Client: The target is a DUF503 domain-containing protein from Jeotgalibaca.

Target sequence: MAFVTVEISMRLFDSFSLKDKRSIVKSILKKMHNRYNASLAEVGFQEMINQSQLAVAVASQSKLIAQQTVEMIIRDMENLYEVEIYDLSYD

Starting minibinder: MSEALREADEFYEEIAEKARAMEPSSERGVAYLSQLLHLVVSLKAVIRRIEERARRGGGGAEAAIRRLRRLMRDLPKVLEAYEREAA

Structure prediction before any mutation:
Amino acid sequence: MAFVTVEISMRLFDSFSLKDKRSIVKSILKKMHNRYNASLAEVGFQEMINQSQLAVAVASQSKLIAQQTVEMIIRDMENLYEVEIYDLSYD
Amino acid sequence: MSEALREADEFYEEIAEKARAMEPSSERGVAYLSQLLHLVVSLKAVIRRIEERARRGGGGAEAAIRRLRRLMRDLPKVLEAYEREAA
């Protein structure tokens, strides 16, 4: 039984105001929670229009499954949103 | 403010370490761990927001501090419930 946490740093290409940024981030947080039952929150770059840092935590029956889930979340973020993930920091 | 952040950082580390030690053996236990992780991640986010506002020298951290206090009050209750019901 395990969980995995990661901090994900990303650039947002379709964000032109802080309101846009917050809307995009909120959408990402909701979608990944709904799809994967992941716990997510913004932990950095909160006042930047075109960058965000998210903390993601996934609990699962095993660390392997939790890690696979985190990898699917990262892929979906890049496929569904106009973002570039440029840093991953695992705990 | 600086003392409150130090207390929150110490609390975060304590709770995170306890979460890492959990080995839930049931779906109920996994659900409780997931609830705990949501609060832990929220706590990290609030701590980071307060730190950012302190770095900028700005006011307006009162709402974040209130949320911090709620999380610090509520997290031990969730952990205690897990230890009682799932361990």

Consultant: The structures here are computed, and every effect on binding is a prediction rather than a measurement.

Client: What does Glu23Asp + Ala45Phe + Arg56Gly do to the binder?

Consultant: Loop residue Glu23 has no lasting target contact. In helix 2, Ala45 grazes target Ala41, Glu42, Val43 and Gln46, and Arg56 grazes target Glu47. Predicted affinity is far lower, with no reliable binding pose. Phenylalanine may crowd the target strand, but the substitutions cannot be judged separately.

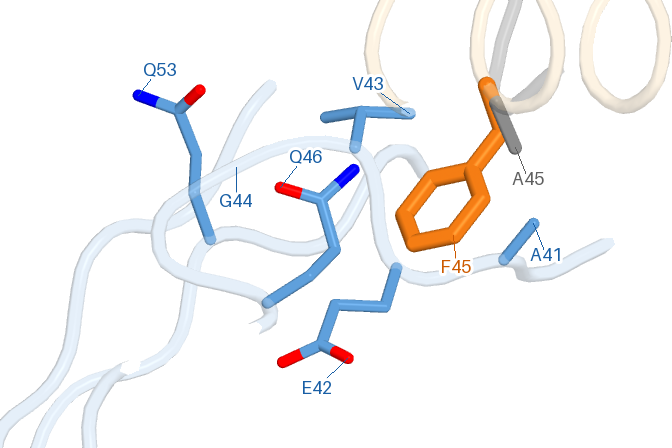
Ala45Phe, overlaid on the earlier pose near target Ala41, Glu42 and Val43, with the old side chain gray, the new one orange and target residues blue. Here and below, any dashes link polar atoms that lie close in one sampled model; the text follows the consensus of the predictions, so the two can differ.

Client: What about Val30Trp, where the helix 2 valine rests on target Ala59?

Consultant: The modelled interaction gets much weaker, and the binder finds no convincing placement. The indole is probably too bulky beside this target strand.

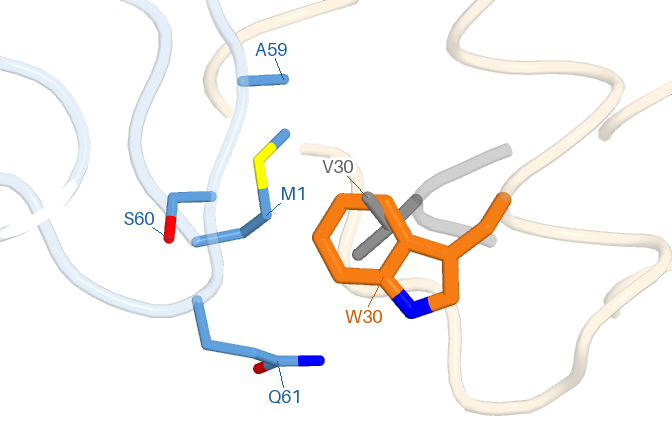
Val30Trp with target Met1, Ala59, Ser60 and Gln61.

Client: And Ala45Thr alone, at that light contact around target Val43?

Consultant: Predicted affinity falls sharply, leaving no dependable pose. Even a small branched side chain seems too much, so the light contact may conceal a tight space.

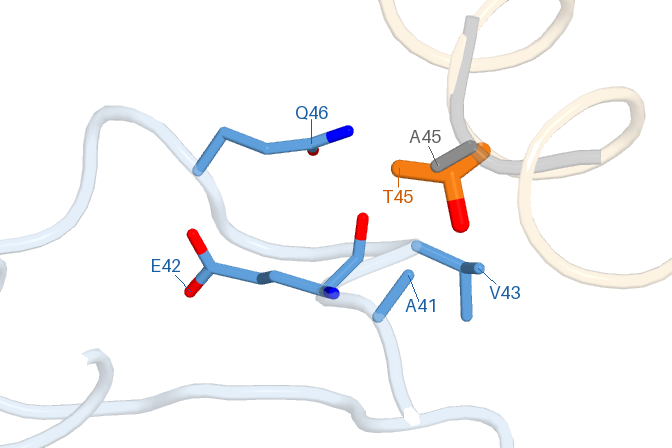
Ala45Thr, overlaid on the earlier pose beside target Ala41, Glu42, Val43 and Gln46.

Client: How does Arg20Lys + Leu33Glu + Ser34Gln fare?

Consultant: Arg20 in helix 1 leans on target Phe3. In helix 2, Leu33 meets target Ala59, while Ser34 brushes target Asn37, Ser39 and Ala59. The modelled interaction is far weaker, and its geometry is uncertain. Putting glutamate's charge into a nonpolar contact is a plausible cause, though this candidate isolates nothing.

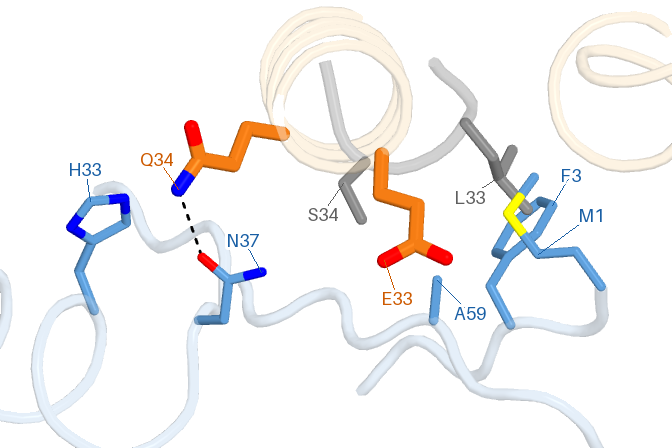
Leu33Glu + Ser34Gln near target Phe3, Asn37 and Ala59.

Client: Suppose the leucine against target Ala59 changes alone, as Leu33Val?

Consultant: Predicted affinity is much lower, without a trustworthy pose. Valine is nonpolar but shorter, and less comfortable in a helix, so leucine's reach and shape probably matter.

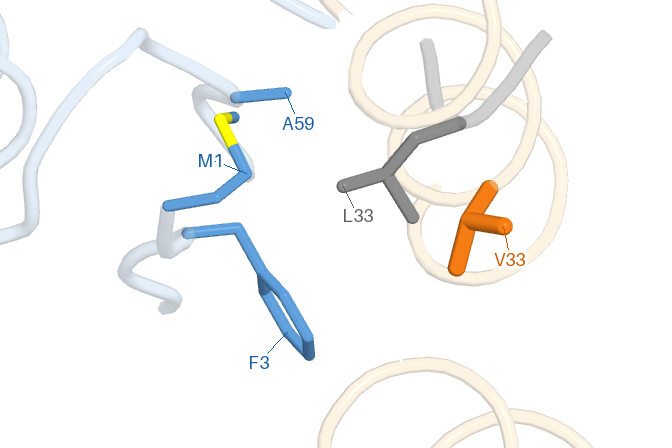
Leu33Val, overlaid on the earlier pose near target Met1, Phe3 and Ala59.

Client: Met22 lies in a binder loop with no consistent target contact. What follows from Met22Asn?

Consultant: A large drop in predicted affinity, and no settled pose. The contacts do not explain it; methionine might support the binder's own loop.

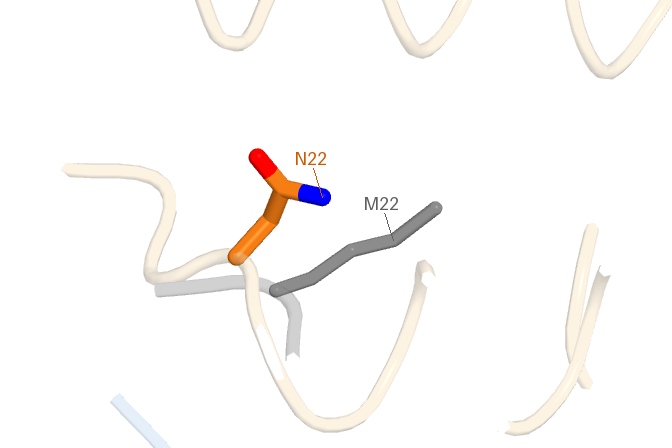
Met22Asn, with no target residue near enough to draw.

Client: What happens with Leu37Gln?

Consultant: This helix 2 leucine nestles against target Phe3, Ala57 and Ala59. With glutamine, the modelled interaction weakens greatly and no clear complex emerges. An amide likely pays to shed water on this hydrophobic patch.

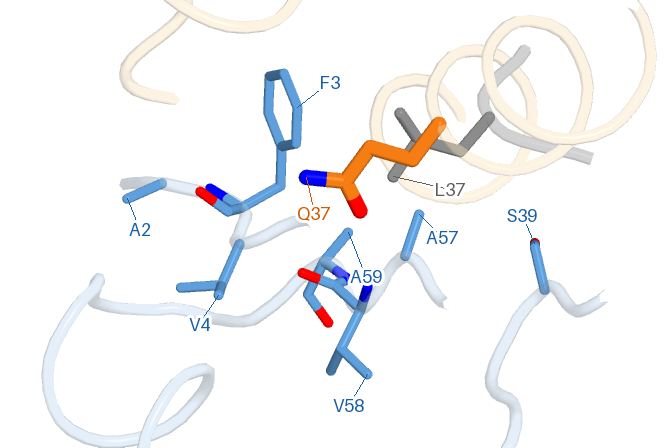
Leu37Gln, overlaid on the earlier pose by target Phe3, Ala57 and Ala59.

Client: And Glu14Asp + Ser34Asn + Val78Ala?

Consultant: Glu14 in helix 1 and Val78 in helix 3 keep no regular target contact, and Ser34 only skims target Asn37, Ser39 and Ala59. Predicted affinity is far lower, with the pose unresolved. Asparagine may fit poorly, or the other substitutions may unsettle the binder's fold.

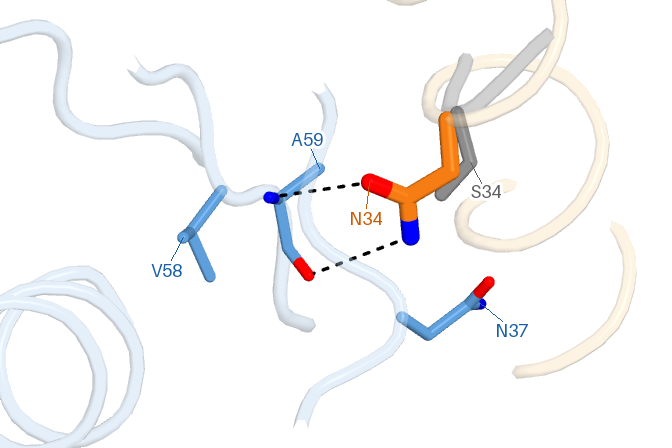
Ser34Asn beside target Asn37, Val58 and Ala59.

Client: How about Leu37Phe + Val41Leu + Arg56Gln?

Consultant: Leu37 covers target Phe3, Ala57 and Ala59, binder Val41 lies on target Ser39, Leu40 and Ala41, and Arg56 just reaches target Glu47. The modelled interaction gets much weaker, with no credible pose. Enlarging neighbors on the same helix face could push it off the target's sheet, although neither is individually implicated.

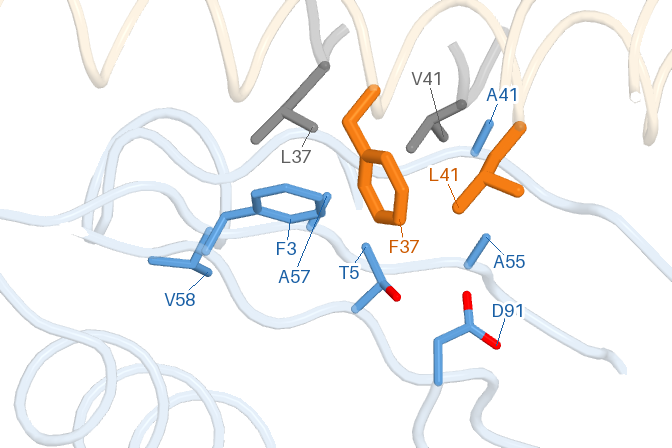
Leu37Phe + Val41Leu, overlaid on the earlier pose near target Phe3, Ala41 and Ala57.

Client: What does Ala45Asn do where alanine grazes target Val43 and its neighbors?

Consultant: Predicted affinity plunges, and no firm pose remains. Aromatic, branched and amide replacements have now fared alike, which suggests a lack of room. The starting design is still the baseline.

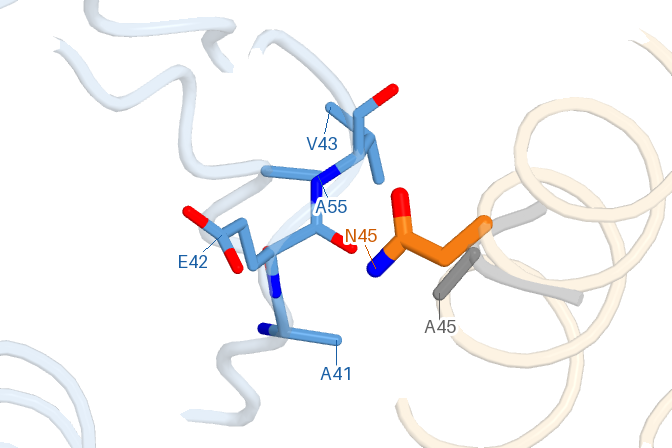
Ala45Asn, overlaid on the earlier pose near target Ala41, Glu42, Val43 and Ala55.

Client: What about Lys44Tyr?

Consultant: Lys44 in helix 2 forms a salt bridge with target Glu7 and leans on target Val43. Predicted affinity is higher with tyrosine, and this becomes the baseline. Tyr44 hydrogen-bonds to Glu7 and presses against target Glu7, Val43 and Ala55. Binder Arg49 also gains a salt bridge to target Glu47. The ring probably covers more nonpolar surface while still offering the carboxylate a partner.

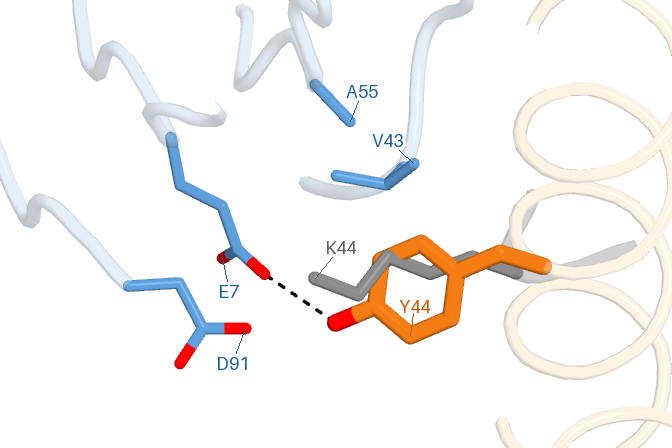
Lys44Tyr with target Glu7, Val43 and Ala55.

Client: On that baseline, what does Val30Tyr + Ser34Phe + Glu52Gln give?

Consultant: Val30 sits against target Ala59, Ser60 and Gln61. Ser34 brushes target Asn37, Ser39 and Ala59, and Glu52, further along helix 2, brushes target Gln46 and Glu47. The modelled interaction is far weaker and lacks a reliable pose. Crowding by the rings would fit the Val30Trp result, but the blame cannot be divided.

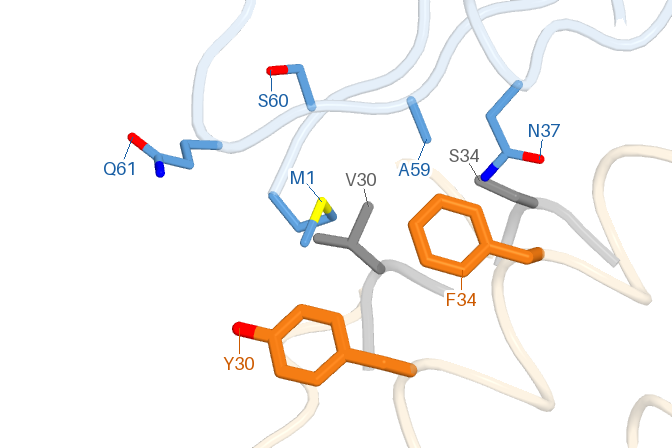
Val30Tyr + Ser34Phe near target Asn37, Ala59, Ser60 and Gln61.

Client: And Ala19Leu + Ser34Gln + Ala45Gly?

Consultant: Ala19 in helix 1 touches target Phe3. Ser34 makes its faint contact with target Asn37, Ser39 and Ala59, and Ala45 skims target Ala41, Glu42 and Val43. The modelled interaction gets stronger, so all of these join Tyr44 in the baseline.

Leu19 keeps the Phe3 contact, and Gly45 still barely meets the target. Gln34 lies against target Asn37 and Ala59, hydrogen-bonding to target Ser39 and the backbone of target Ala57 and Ala59. Binder Arg53 gains a salt bridge to target Glu47 but approaches the like-charged target Arg22. Binder Arg48 loses its salt bridge to target Glu7 and its hydrogen bond to target Gln53.

Glutamine's reach and glycine's small size may both help, though no substitution earns the credit alone. Gln34 also appeared with Lys20 and Glu33, so it evidently cannot offset every accompanying change.

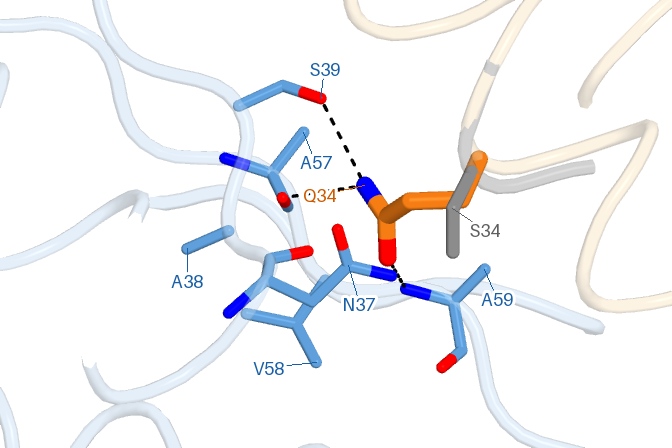
Ser34Gln with target Asn37, Ser39, Ala57 and Ala59.

Client: What does Leu37Val do to the contact with target Phe3, Ala57 and Ala59?

Consultant: Predicted affinity is lower, so leucine stays. Val37 retains only Phe3. Binder Pro24 also leaves target Ala2, and binder Val30 leaves target Ala59 and Ser60. Valine seems too short to span the patch; together with the glutamine and phenylalanine candidates, this suggests both shape and hydrophobicity count.

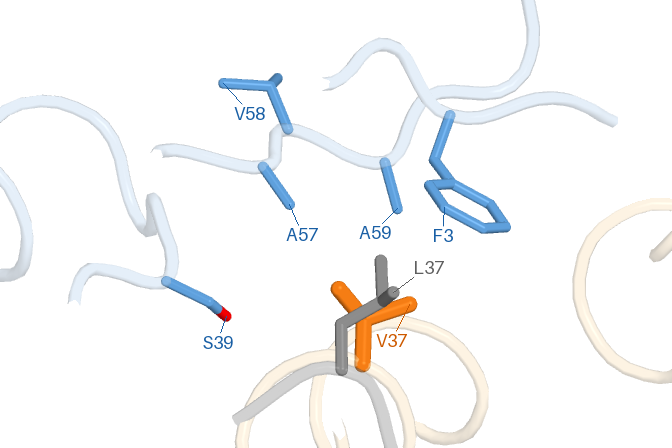
Leu37Val beside target Phe3, Ala57 and Ala59.

Client: How does Arg20Lys + Met22Ala + Pro76Leu compare?

Consultant: Arg20 rests on target Phe3, Met22 grazes target Ala2, and Pro76 in helix 3 has no lasting target contact. The modelled interaction gets weaker, and the baseline stands. None of the new residues holds the target. Binder Leu19 loses Phe3, and binder Pro24 and Leu33 lose Ala2. Instead, binder Val30 and Leu33 meet target Met1, and binder Glu83 meets Phe3. The grip on the target's N-terminus apparently rearranges, though the responsible substitution is unclear.

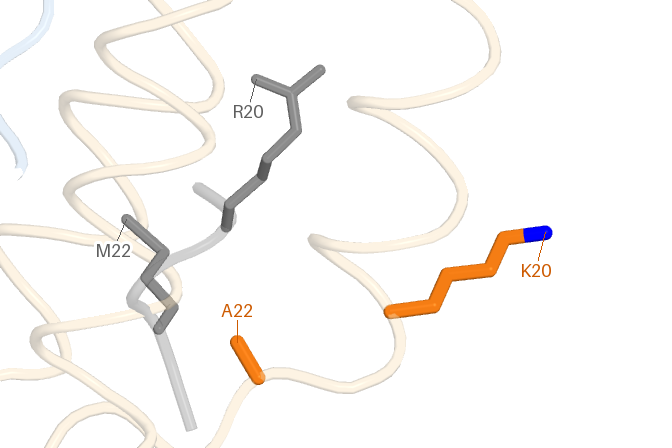
Arg20Lys + Met22Ala, with the old binder overlaid on the new pose and no target residue near enough to draw.

Client: What about Leu19Phe + Pro24Ala + Glu52Ile?

Consultant: Leu19 lies on target Phe3, loop residue Pro24 on target Ala2, and Glu52 lightly touches target Gln46 and Glu47. Predicted affinity is much lower, leaving the baseline unchanged. Ile52 settles against Glu47, but Phe19 and Ala24 keep no stable contact. Binder Leu33 trades Ala2 for target Met1 and Phe3, and binder Leu79 reaches Phe3. Binder His38 loses its contact with target His33 and a hydrogen bond to target Ser39. A bulkier residue 19 and a looser loop may shift the binder, but their effects are not separated.

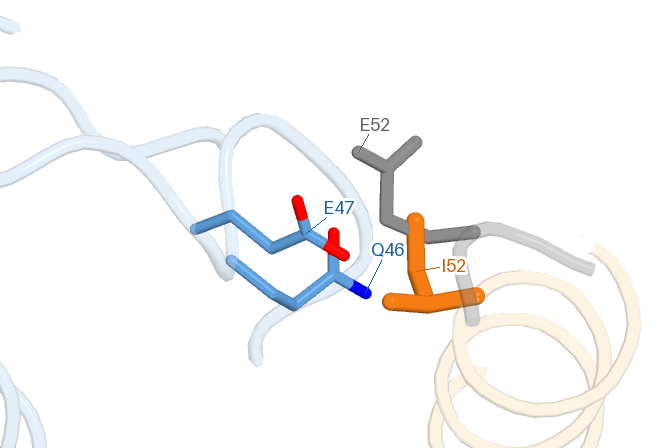
Glu52Ile beside target Gln46 and Glu47.

Client: Which design is best overall?

Consultant: The one carrying Ala19Leu + Ser34Gln + Lys44Tyr + Ala45Gly. Its predicted affinity is far higher than the starting design's, and its interface is modelled with confidence.

Final sequence: MSEALREADEFYEEIAEKLRAMEPSSERGVAYLQQLLHLVVSLYGVIRRIEERARRGGGGAEAAIRRLRRLMRDLPKVLEAYEREAA

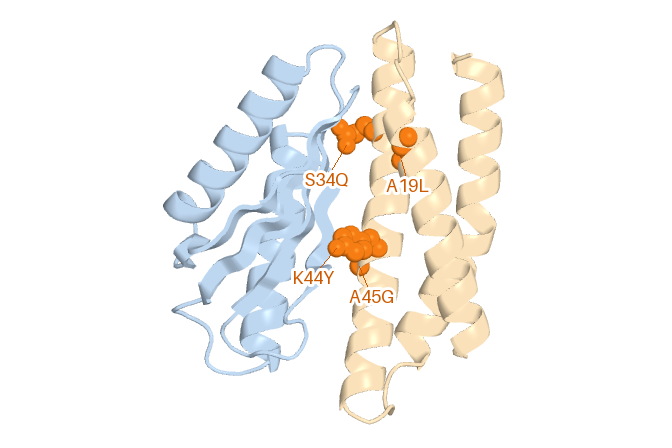
The whole final complex, with the target pale blue, the binder pale orange and side chains that differ from the start as orange spheres.

Client: What does this target want from a binder?

Consultant: The predictions favor a helix fitted closely against the target's strands. Medium aliphatic side chains carry it: binder Val30 and Leu33 near target Ala59, Leu37 across target Phe3, Ala57 and Ala59, and Val41 over target Ser39 to Ala41. Binder Leu19, Arg20 and Pro24 cover target Ala2 and Phe3.

For polar contacts, the clearest preference is tyrosine at binder position 44, pairing with target Glu7 while covering target Val43 and Ala55. The favored design also has Gln34 reaching target backbone, His38 bonding to target Ser39, Arg48 bonding to the backbone of target Val43, and Arg53 pairing with target Glu47.

The predictions argue against anything larger than alanine at binder position 45, large rings at 30, shorter or polar replacements for Leu33 and Leu37, and casual changes to the loop around Met22, even where it hardly touches the target.